The surface this binder covers on AlkB, a DNA oxidative demethylase from Pseudomonadota, takes in the loop at the start of the target chain, neighbouring strands and loops, and one end of a helix. It presents nonpolar side chains, exposed backbone and some acidic groups.

The target's sequence is: MKDLFPGVVEVCPGMVLLNDFADTAELATELERVLAAAPLRQMQTSRGFPMSVRTSNCGQLGWISDRQGYRYTAIDPVTGKPWPAMPSMFQTLAEQAALAAGFDHFKPDACLINYYLPGTQMGAHQDRDEMDFTAPIVSVSMGIDARFFVIGPERQGPSTAVDLRDGDVLVFGGPARRFYHGVRRLKASEHPRHGAVRWNLTFRKAR

The 81-residue minibinder starts as: MKLSKEEREEFIYSQKLNIYLNGGFIGKGKAEEFRKRFEAAKTLEEKKAVVDEMLSKLSKEQQKLFEKMAEKKLRKYEASR

Computed backbone of the complex, before any changes:
């Protein structure tokens, strides 16, 4: 029996793509509730320049960037209130994706929400603001396609590219946990449900 | 149309094989050995035995996830025909 759509792709050691793993229609409903409590904002770099993507968070901790640098906080600096609780559906999805990729006992305490418009990008970076690098990262894609790239332990070197489509979940840990990666500039496109935008939910164990 | 019961079961086992082998759980040499054994197996029961051996070290919960992922692929396959 032929497999017309592979369900799992090993991108590199420690990084796997779970094809069409998530039901993004259900996620979108819960995402709207989160964003009502903690609206999208445009954070700044340490030099005071606006980031190209808009962001928010849910969970016990939220990732922020401003002139003091990158860090996790329990309080949303925009609203002055705790970040919205992580929906149980988000928690379950992240835990199941991690397990399907071979990472037992992942208990995320943070979910970073990124909102991309066509023409935005995310340059090469590491996810390194967490306290426990034995925990993987679970990255859920919703909406229009993005071209993801991963390099390696250093910023320079050849990259591996993969397309991330609506419902795809990327999981990276072990040797890949701290690899440099990013998202190429998004091309104009439209998703029938989500419109001309890409959402990303990045689940982490921050502490 | 829908596949027969035996064709569905073979599809499910083929997908569980692919999920494990493409996920980087074992080295490429061992992955090729399992794939060859599966393709060479002459009966559905022999194919199932290869997959059951391959997945035997995984927790029951992870095996249930692989089954659910395979079932989703089957539904998409049948819907696209």
């Amino acid at each position: 029996m032929k497999d017309l759509f592979p369900g799992v792709v090993e991108v590199c050691p420690g990084m796997v793509l779970l094809n069409d793993f998530a039901d993004t229609a259900e996620l979108a409903t819960e995402l709207e509730r989160v964003l009502a409590a903690a609206p999208l904002r445009q954070m700044q770099t340490s030099r005071g320049f606006p980031m190209s993507v808009r962001t928010s968070n849910c969970g016990q901790l939220g990732w922020i960037s401003d002139r003091q640098g990158y860090r996790y906080t329990a309080i949303d600096p925009v609203t002055g209130k705790p970040w919205p609780a992580m929906p149980s559906m988000f928690q379950t999805l992240a835990e199941q994706a991690a397990l399907a990729a071979g990472f037992d006992h992942f208990k995320p305490d943070a979910c970073l929400i990124n909102y991309y418009l066509p023409g935005t990008q995310m340059g090469a970076h590491q996810d390194r603001d967490e306290m426990d690098f034995t925990a993987p990262i679970v990255s859920v894609s919703m909406g229009i396609d993005a071209r993801f790239f991963v390099i390696g332990p250093e910023r320079q070197g050849p990259s591996t590219a993969v397309d991330l489509r609506d419902g795809d979940v990327l999981v990276f840990g072990g040797p890949a946990r701290r690899f440099y990666h990013g998202v190429r500039r998004l091309k104009a496109s439209e998703h029938p449900r989500h419109g001309a935008v890409r959402w990303n939910l990045t689940f982490r164990k921050a502490r | 149309m829908k596949l027969s019961k035996e064709e569905r079961e073979e599809f499910i086992y083929s997908q569980k094989l692919n999920i494990y082998l493409n996920g980087g759980f074992i080295g490429k040499g061992k992955a090729e050995e399992f794939r060859k054994r599966f393709e060479a197996a002459k009966t559905l029961e022999e194919k199932k035995a290869v997959v059951d051996e391959m997945l035997s070290k995984l927790s029951k919960e992870q095996q249930k996830l692989f089954e659910k992922m395979a079932e989703k692929k089957l539904r998409k396959y049948e819907a696209s025909r």

Every structure and binding effect described here, however believable, is computed and has not been measured.

The binder meets the target mainly through its first and fourth helices and the loop after the first. Each design makes replacements in the incumbent, the best binder so far, and is compared with it. The starting sequence is the first incumbent.

Lys76, on the binder's fourth helix, forms a salt bridge with target Asp20. Is predicted binding up, down or flat after Lys76Leu?

Down, by a wide margin. The variant cannot be placed reliably on the target. Leucine has no charge to offer an aspartate, so the missing salt bridge is a likely cause. Lys76 stays.

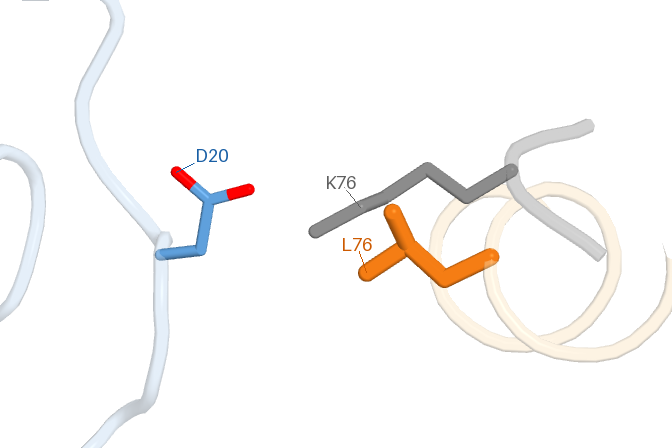
Lys76Leu beside target Asp20, with the old side chain in gray, the new one in orange and the target in blue. These views use one predicted model apiece and draw its polar contacts as dashes; only those that persist from model to model count as bonds in the text.

Binder Phe11, on the first helix, has no steady partner, while Lys73, on the fourth, hydrogen-bonds to target Asn19 and the backbone of target Phe5 and Pro6. After Phe11Trp/Lys73Asp, is the binder expected to bind more or less avidly?

Apparently neither, and the incumbent stands. Trp11 grazes target Phe5, and Asp73 only brushes target Phe5 and Gly7. Either the lysine's hydrogen bonds matter little or the tryptophan offsets their loss.

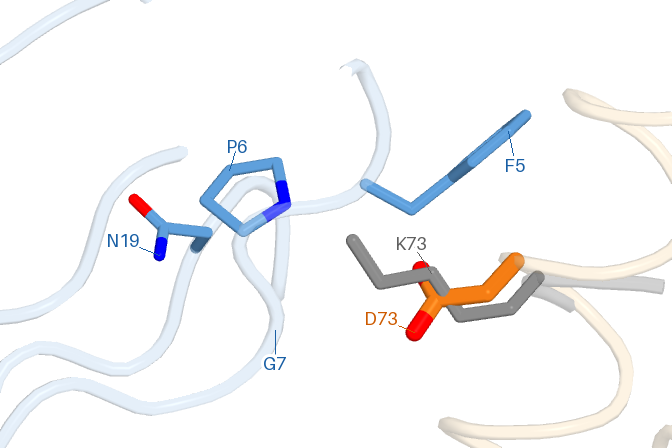
Lys73Asp with target Phe5, Pro6, Gly7 and Asn19.

Ile19, on the binder's first helix, rests against target Val8. What does Ile19Val do to the modelled interaction?

Nothing notable; it holds. Valine still reaches target Val8, which suggests that isoleucine's extra carbon adds little. The replacement is not kept.

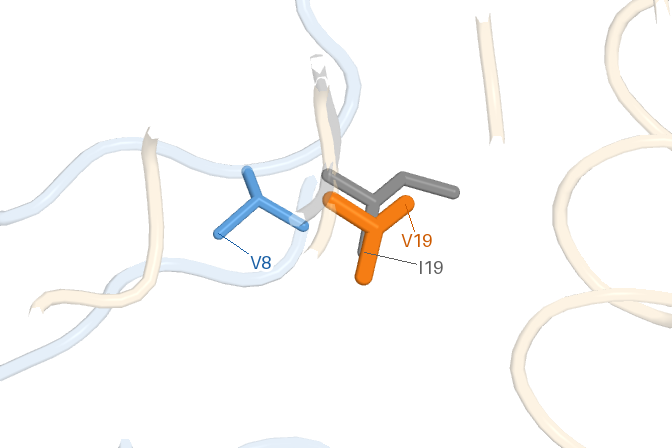
Ile19Val next to target Val8.

The binder thus still meets target Val8 with Ile19. Is predicted binding preserved in the Ile19Met variant?

Preserved and improved, making this design the incumbent. Met19 lies against both Gly7 and Val8 of the target. Binder Phe25 and Met69 also gain contact with Val8, although binder Phe66 eases off target Ala100. A longer, unbranched side chain probably follows this surface better than isoleucine or valine, reaching over a glycine that has no side chain in the way.

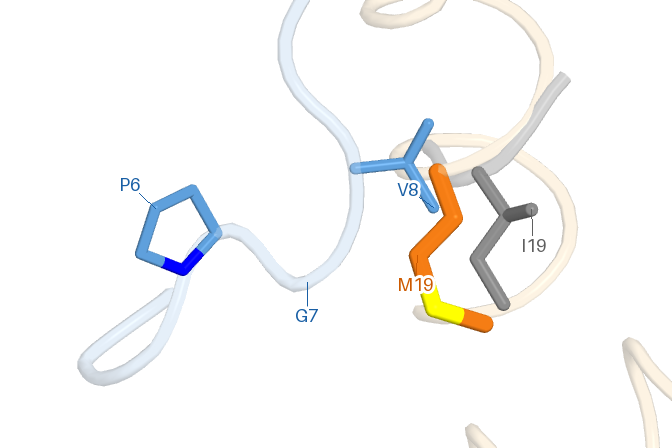
Ile19Met with target Pro6, Gly7 and Val8.

Gln15, on the binder's first helix, just brushes target Asp3. Is Gln15Lys a predicted upgrade over the incumbent for binding?

No, it is a large downgrade and is dropped. A lysine near an aspartate looks attractive on paper, but no dependable bound arrangement emerges, so there are no contacts to explain the result.

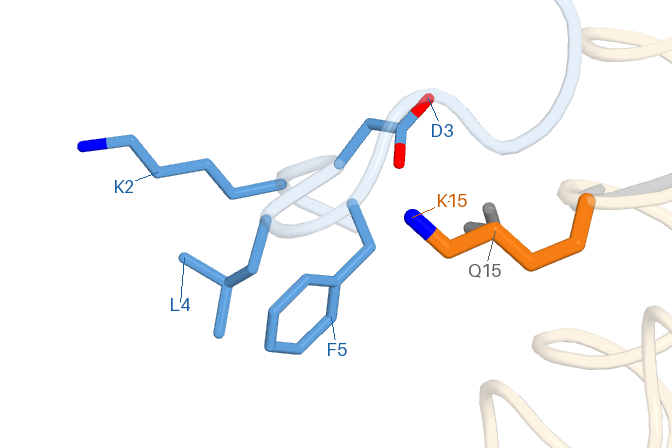
Gln15Lys laid onto the incumbent's pose, with target Lys2, Asp3, Leu4 and Phe5.

Ser80, near the end of the binder's fourth helix, makes no lasting contact with the target. After Ser80Phe, does computed binding go up, go down or stay flat?

It stays flat, and the incumbent is retained. Phenylalanine finds no steady partner either, so its added nonpolar surface presumably goes unused.

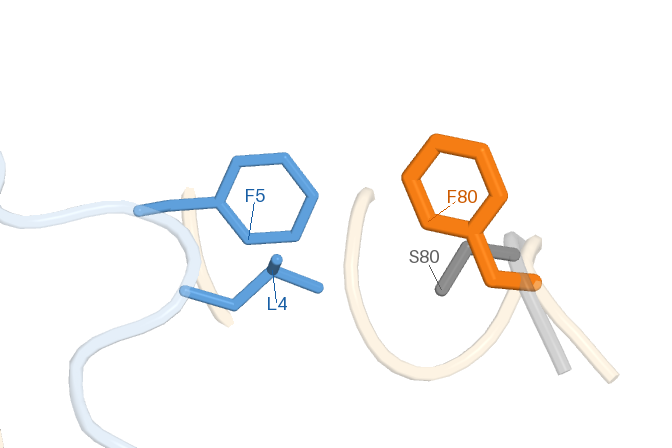
Ser80Phe with target Leu4 and Phe5.

Binder Met19 covers target Gly7 and Val8, while Gln62, on the fourth helix, leans on target Leu99 and hydrogen-bonds to its backbone. Should the Met19Ile/Gln62Lys design bind more or less avidly?

Less avidly, the prediction suggests, and it is set aside. Lys62 keeps both kinds of contact with target Leu99, but Ile19 reaches only Val8, which binder Phe25 and Met69 now leave. Binder Asn18, Leu65 and Phe66 gain contacts with target Asp3, Phe21 and Ala100, respectively, without rescuing the design. Undoing the methionine is a plausible cause, though the lysine's share is unknown.

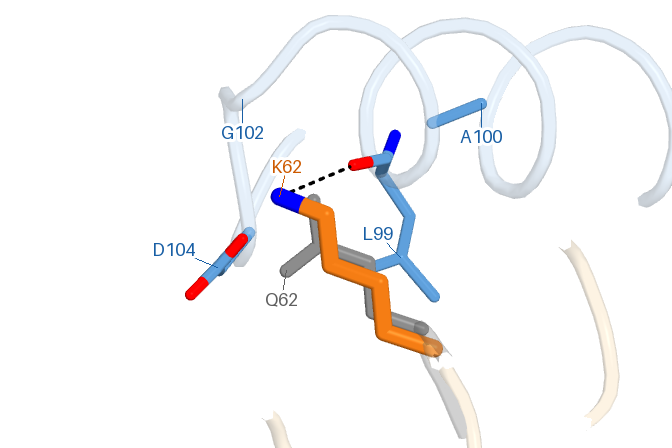
Gln62Lys with target Leu99, Ala100, Gly102 and Asp104.

Ser59, in the loop before the binder's fourth helix, lightly touches target Leu99. What is Ser59Asp expected to do to the interaction?

It loosens the predicted interaction greatly, leaving no credible placement, and is discarded. A charge beside a leucine may be unwelcome, or the loop may be disturbed, but so faint an original contact explains little.

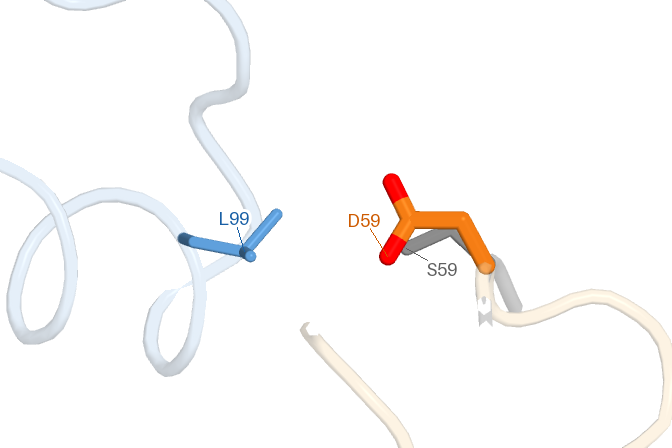
Ser59Asp overlaid on the incumbent's pose, near target Leu99.

Phe25, in a binder loop, sits against target Val8 and Ala101. Lys72, on the fourth helix, holds target Asp20 by a salt bridge and a hydrogen bond to its backbone. Is modelled binding preserved with Phe25Val/Lys72Arg?

No, it is sharply reduced, and neither replacement is kept. The complex is too uncertain to yield contacts. Valine may be too small to fill the ring's place, and arginine, though still positive, has a different shape from lysine. Either could be responsible.

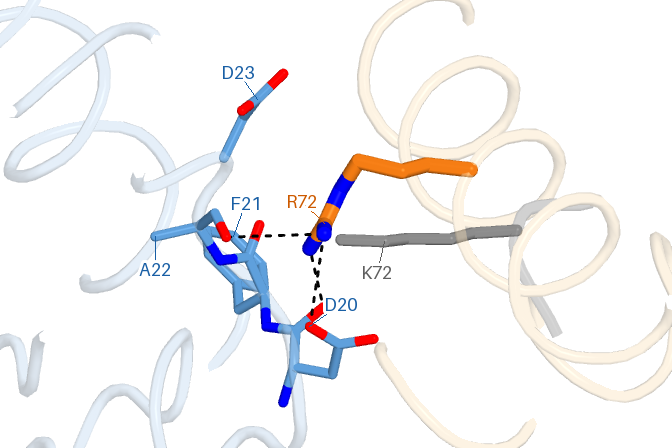
Lys72Arg with target Asp20, Phe21, Ala22 and Asp23.

On the binder's fourth helix, Phe66 grazes target Ala100 and Lys76 pairs with target Asp20. Is Phe66Met/Lys76Arg an upgrade in predicted binding?

No, it is a steep downgrade, with no trustworthy docking, and the incumbent remains. Keeping one position nonpolar and the other positive is evidently not enough, although this pair does not reveal which replacement does the harm.

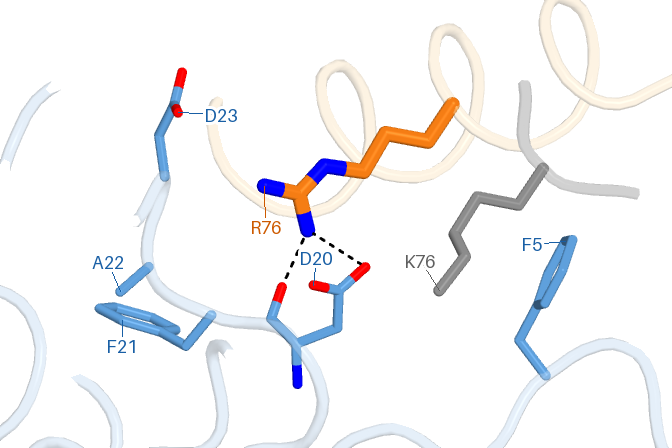
Lys76Arg with target Phe5 and Asp20 through Asp23.

In the incumbent, binder Phe11 lies against target Met1, and binder Gln15 skims target Asp3. Up, down or flat: where does computed binding go after Phe11Leu/Gln15Lys?

Down, so the pair is dropped. Lys15 does form a salt bridge with target Asp3, but binder Lys73 loses its own bridge to that residue while gaining a hydrogen bond to the backbone of target Asn19. Leu11 has no steady contact, and binder Met69 leaves target Val8. The new bridge may merely displace an existing one while nonpolar contact is lost.

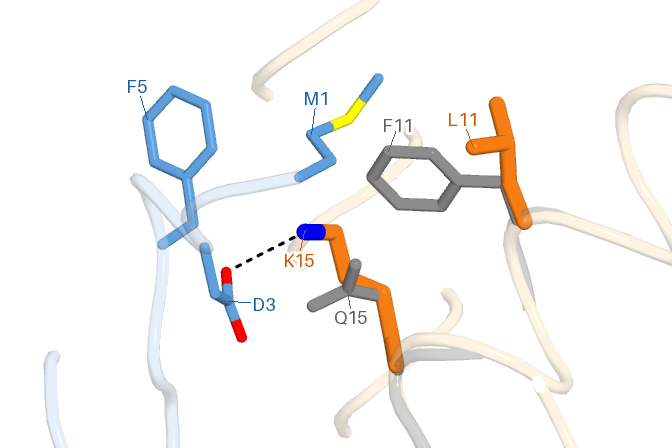
Phe11Leu/Gln15Lys with target Met1, Asp3 and Phe5.

Binder Lys76 still makes its salt bridge to target Asp20. After Lys76Glu, is the binder predicted to hold the target more or less avidly?

Far less avidly, it seems, and lysine is retained. Glu76 puts a negative charge close to target Asp20, and the binder shifts, with its Met69 losing target Val8 and its Lys73 losing the bridge to target Asp3. Trading attraction for repulsion is the likely reason.

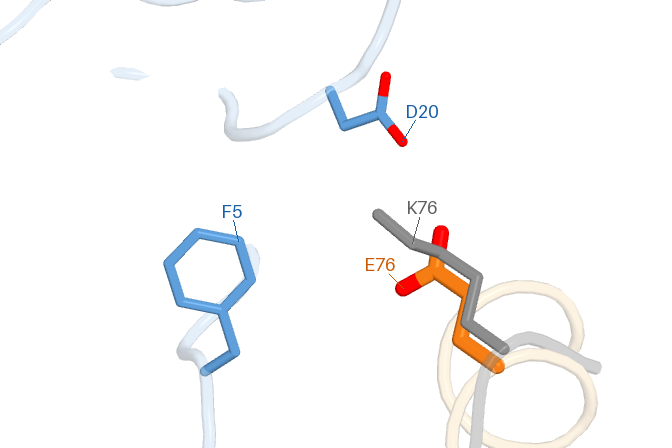
Lys76Glu with target Phe5 and Asp20.

Asn18, on the binder's first helix, has no regular partner, whereas Glu61, on the fourth, rests on target Leu99. What does Asn18His/Glu61Asp do to the computed interaction?

It loosens it, and the design is passed over. His18 only grazes target Asp3, Asp61 hardly reaches target Leu99, and binder Met69 loses target Val8. The shorter acid may give up useful packing, but the histidine could also contribute.

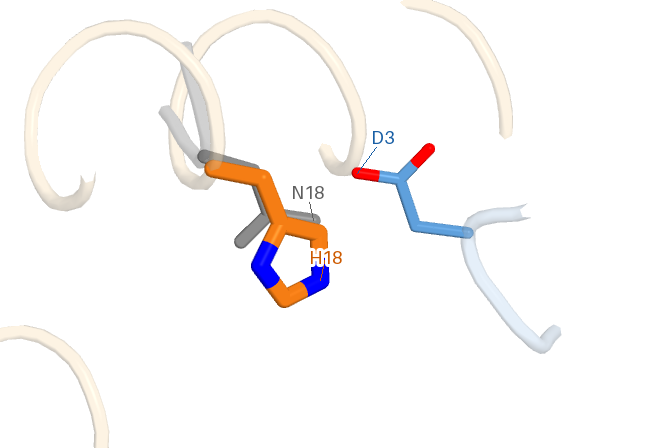
Asn18His beside target Asp3.

Binder Ser59 brushes target Leu99, and Leu65, on the fourth helix, nestles among target Gln96, Leu99 and Ala100. Is predicted binding preserved in the Ser59Thr/Leu65Asp variant?

No, it is greatly reduced, with no convincing bound structure, and the incumbent stays. Burying a carboxylate against a largely nonpolar stretch of helix is probably costly. Position 59 has already proved sensitive on its own, however, so the threonine cannot be cleared.

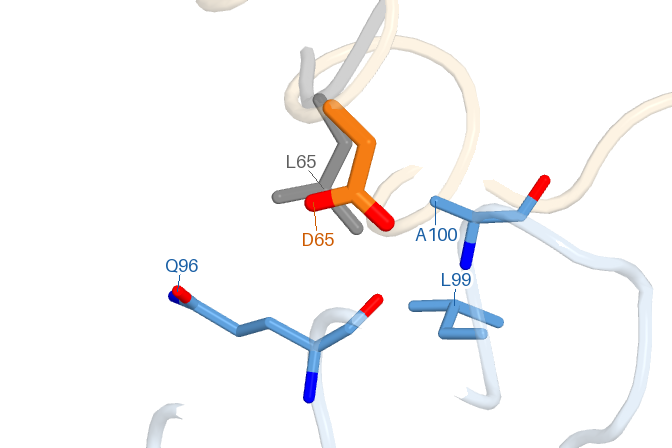
Leu65Asp superimposed on the incumbent's pose, with target Gln96, Leu99 and Ala100.

Asn22, on the binder's first helix, shares a backbone-to-backbone hydrogen bond with target Glu10. Tyr77, on the fourth, has no stable target contact. Does Asn22Tyr/Tyr77Asn upgrade modelled binding?

No, it is a major downgrade and is not kept. Tyr22 retains the backbone bond and adds contact with target Pro6, while Asn77 remains unengaged. The binder moves, and its Phe11 loses target Met1. The bulky new ring may force that shift, or removing Tyr77 may unsettle the binder itself.

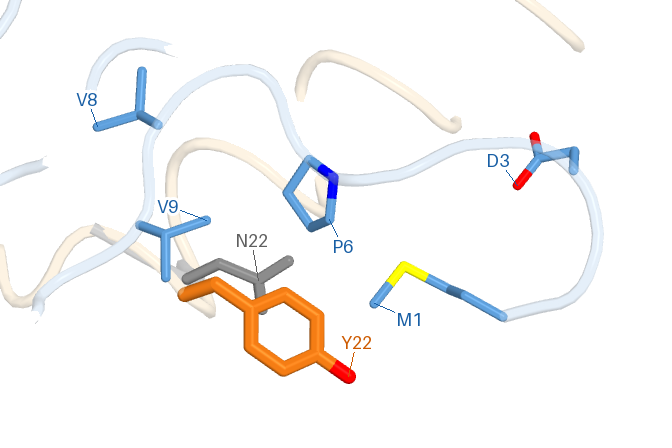
Asn22Tyr with target Met1, Asp3, Pro6, Val8 and Val9.

Binder Lys72 engages the charge and backbone of target Asp20. Its neighbour Lys73 bridges to target Asp3 and hydrogen-bonds to the backbone of target Phe5 and Pro6. Is expected binding up, down or flat after Lys72Glu/Lys73Pro?

Far down, and the design, which finds no reliable seat on the target, is rejected. Glutamate would plausibly repel target Asp20, while proline removes the lysine's interactions and tends to break helices. The two effects cannot be separated here.

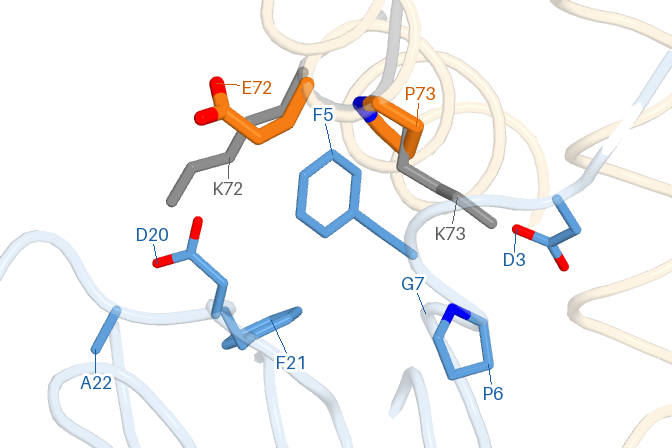
Lys72Glu/Lys73Pro laid onto the incumbent's pose, with target residues including Asp3, Phe5, Pro6 and Asp20.

Binder Gln15 has a glancing contact with target Asp3, and binder Lys76 a salt bridge with target Asp20. With Gln15His/Lys76Val, does the binder bind more or less avidly?

Less avidly, by prediction, so the incumbent holds. His15 touches target Asp3 as lightly as glutamine does, and Val76 has no steady partner. The lost salt bridge is the likelier cause, in keeping with the leucine and glutamate results at position 76.

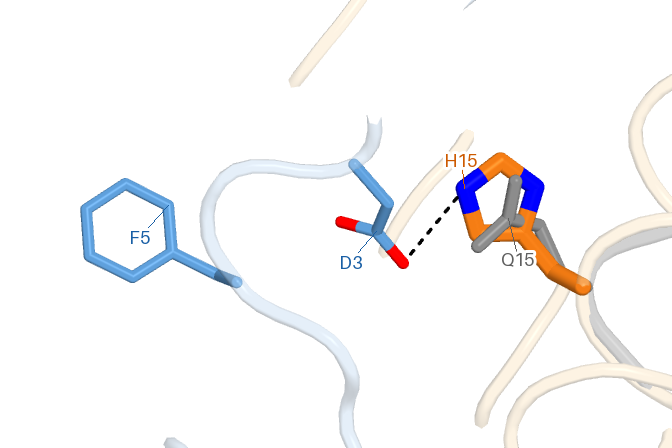
Gln15His with target Asp3 and Phe5.

Binder Gln62 lies against target Leu99 and hydrogen-bonds to its backbone, while binder Phe66 only just reaches target Ala100. What does Gln62Arg/Phe66Tyr do to the predicted interaction?

It tightens it, and this design becomes the incumbent. Arg62 keeps the contacts with target Leu99 and adds a hydrogen bond to the backbone of target Ala100. Tyr66 settles against that alanine and also bonds to its backbone. Binder Phe25 gains target Val16, while binder Met69 loses target Val8. Backbone carbonyls at the end of a helix often lack partners, so the arginine and the tyrosine hydroxyl probably serve as well-placed donors, though neither can be credited alone.

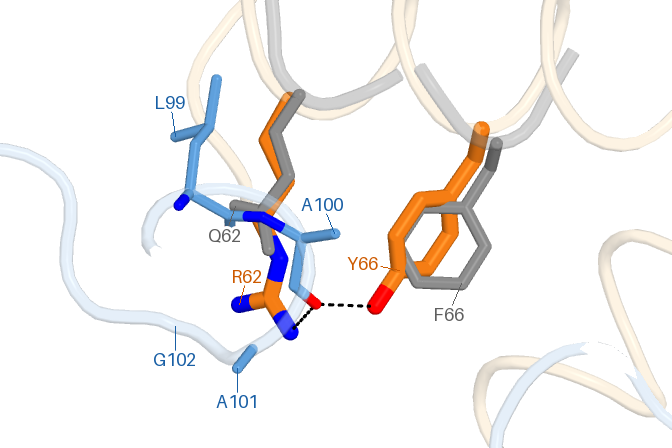
Gln62Arg/Phe66Tyr with target Leu99, Ala100, Ala101 and Gly102.

The best design overall carries Ile19Met/Gln62Arg/Phe66Tyr. It is predicted to bind far better than the start, and its interface is modelled with confidence.

Its sequence is: MKLSKEEREEFIYSQKLNMYLNGGFIGKGKAEEFRKRFEAAKTLEEKKAVVDEMLSKLSKERQKLYEKMAEKKLRKYEASR

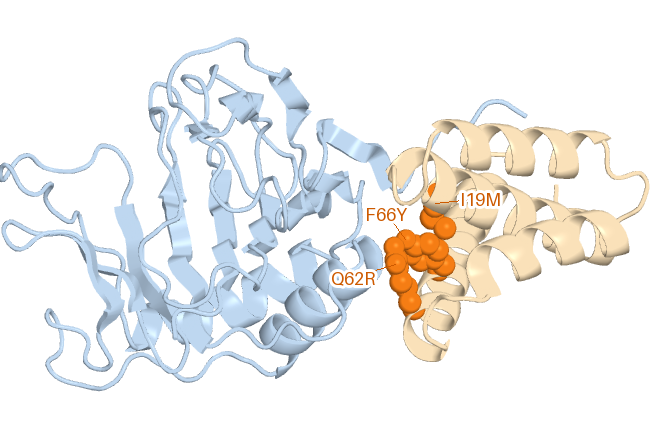
The whole final complex, with the target in pale blue, the binder in pale orange and the side chains of Ile19Met/Gln62Arg/Phe66Tyr as orange spheres.

The predictions favor a binder that covers this target's nonpolar patches and supplies hydrogen bonds to the backbone beside them. At binder position 19, flexible methionine suits target Gly7 and Val8 better than branched isoleucine or valine. The aromatic ring of binder Phe25 spans target Val8, Val16 and Ala101, and the backbone of binder Asn22 pairs with target Glu10. Nonpolar Leu65 and Met69 of the binder cover target Phe21, with Leu65 also lying along the target helix. At that helix's end, the favored combination is a long donor at binder position 62 and an aromatic donor at 66, here arginine and tyrosine.

Near target Asp20, the predictions favor lysine at binder position 76 and, less certainly, at 72, which is changed only alongside other residues. Binder Lys73 reaches target Asp3 and the nearby backbone but appears more tolerant. The results argue against a neutral or acidic residue at 76, aspartate at 59 and lysine at 15. With the doubt that attends paired replacements, they also discourage a charge at 65, a small side chain at 25, bulk at 22, proline at 73 and the assumption that arginine can stand in for lysine. A new contact is best judged together with the contacts it displaces.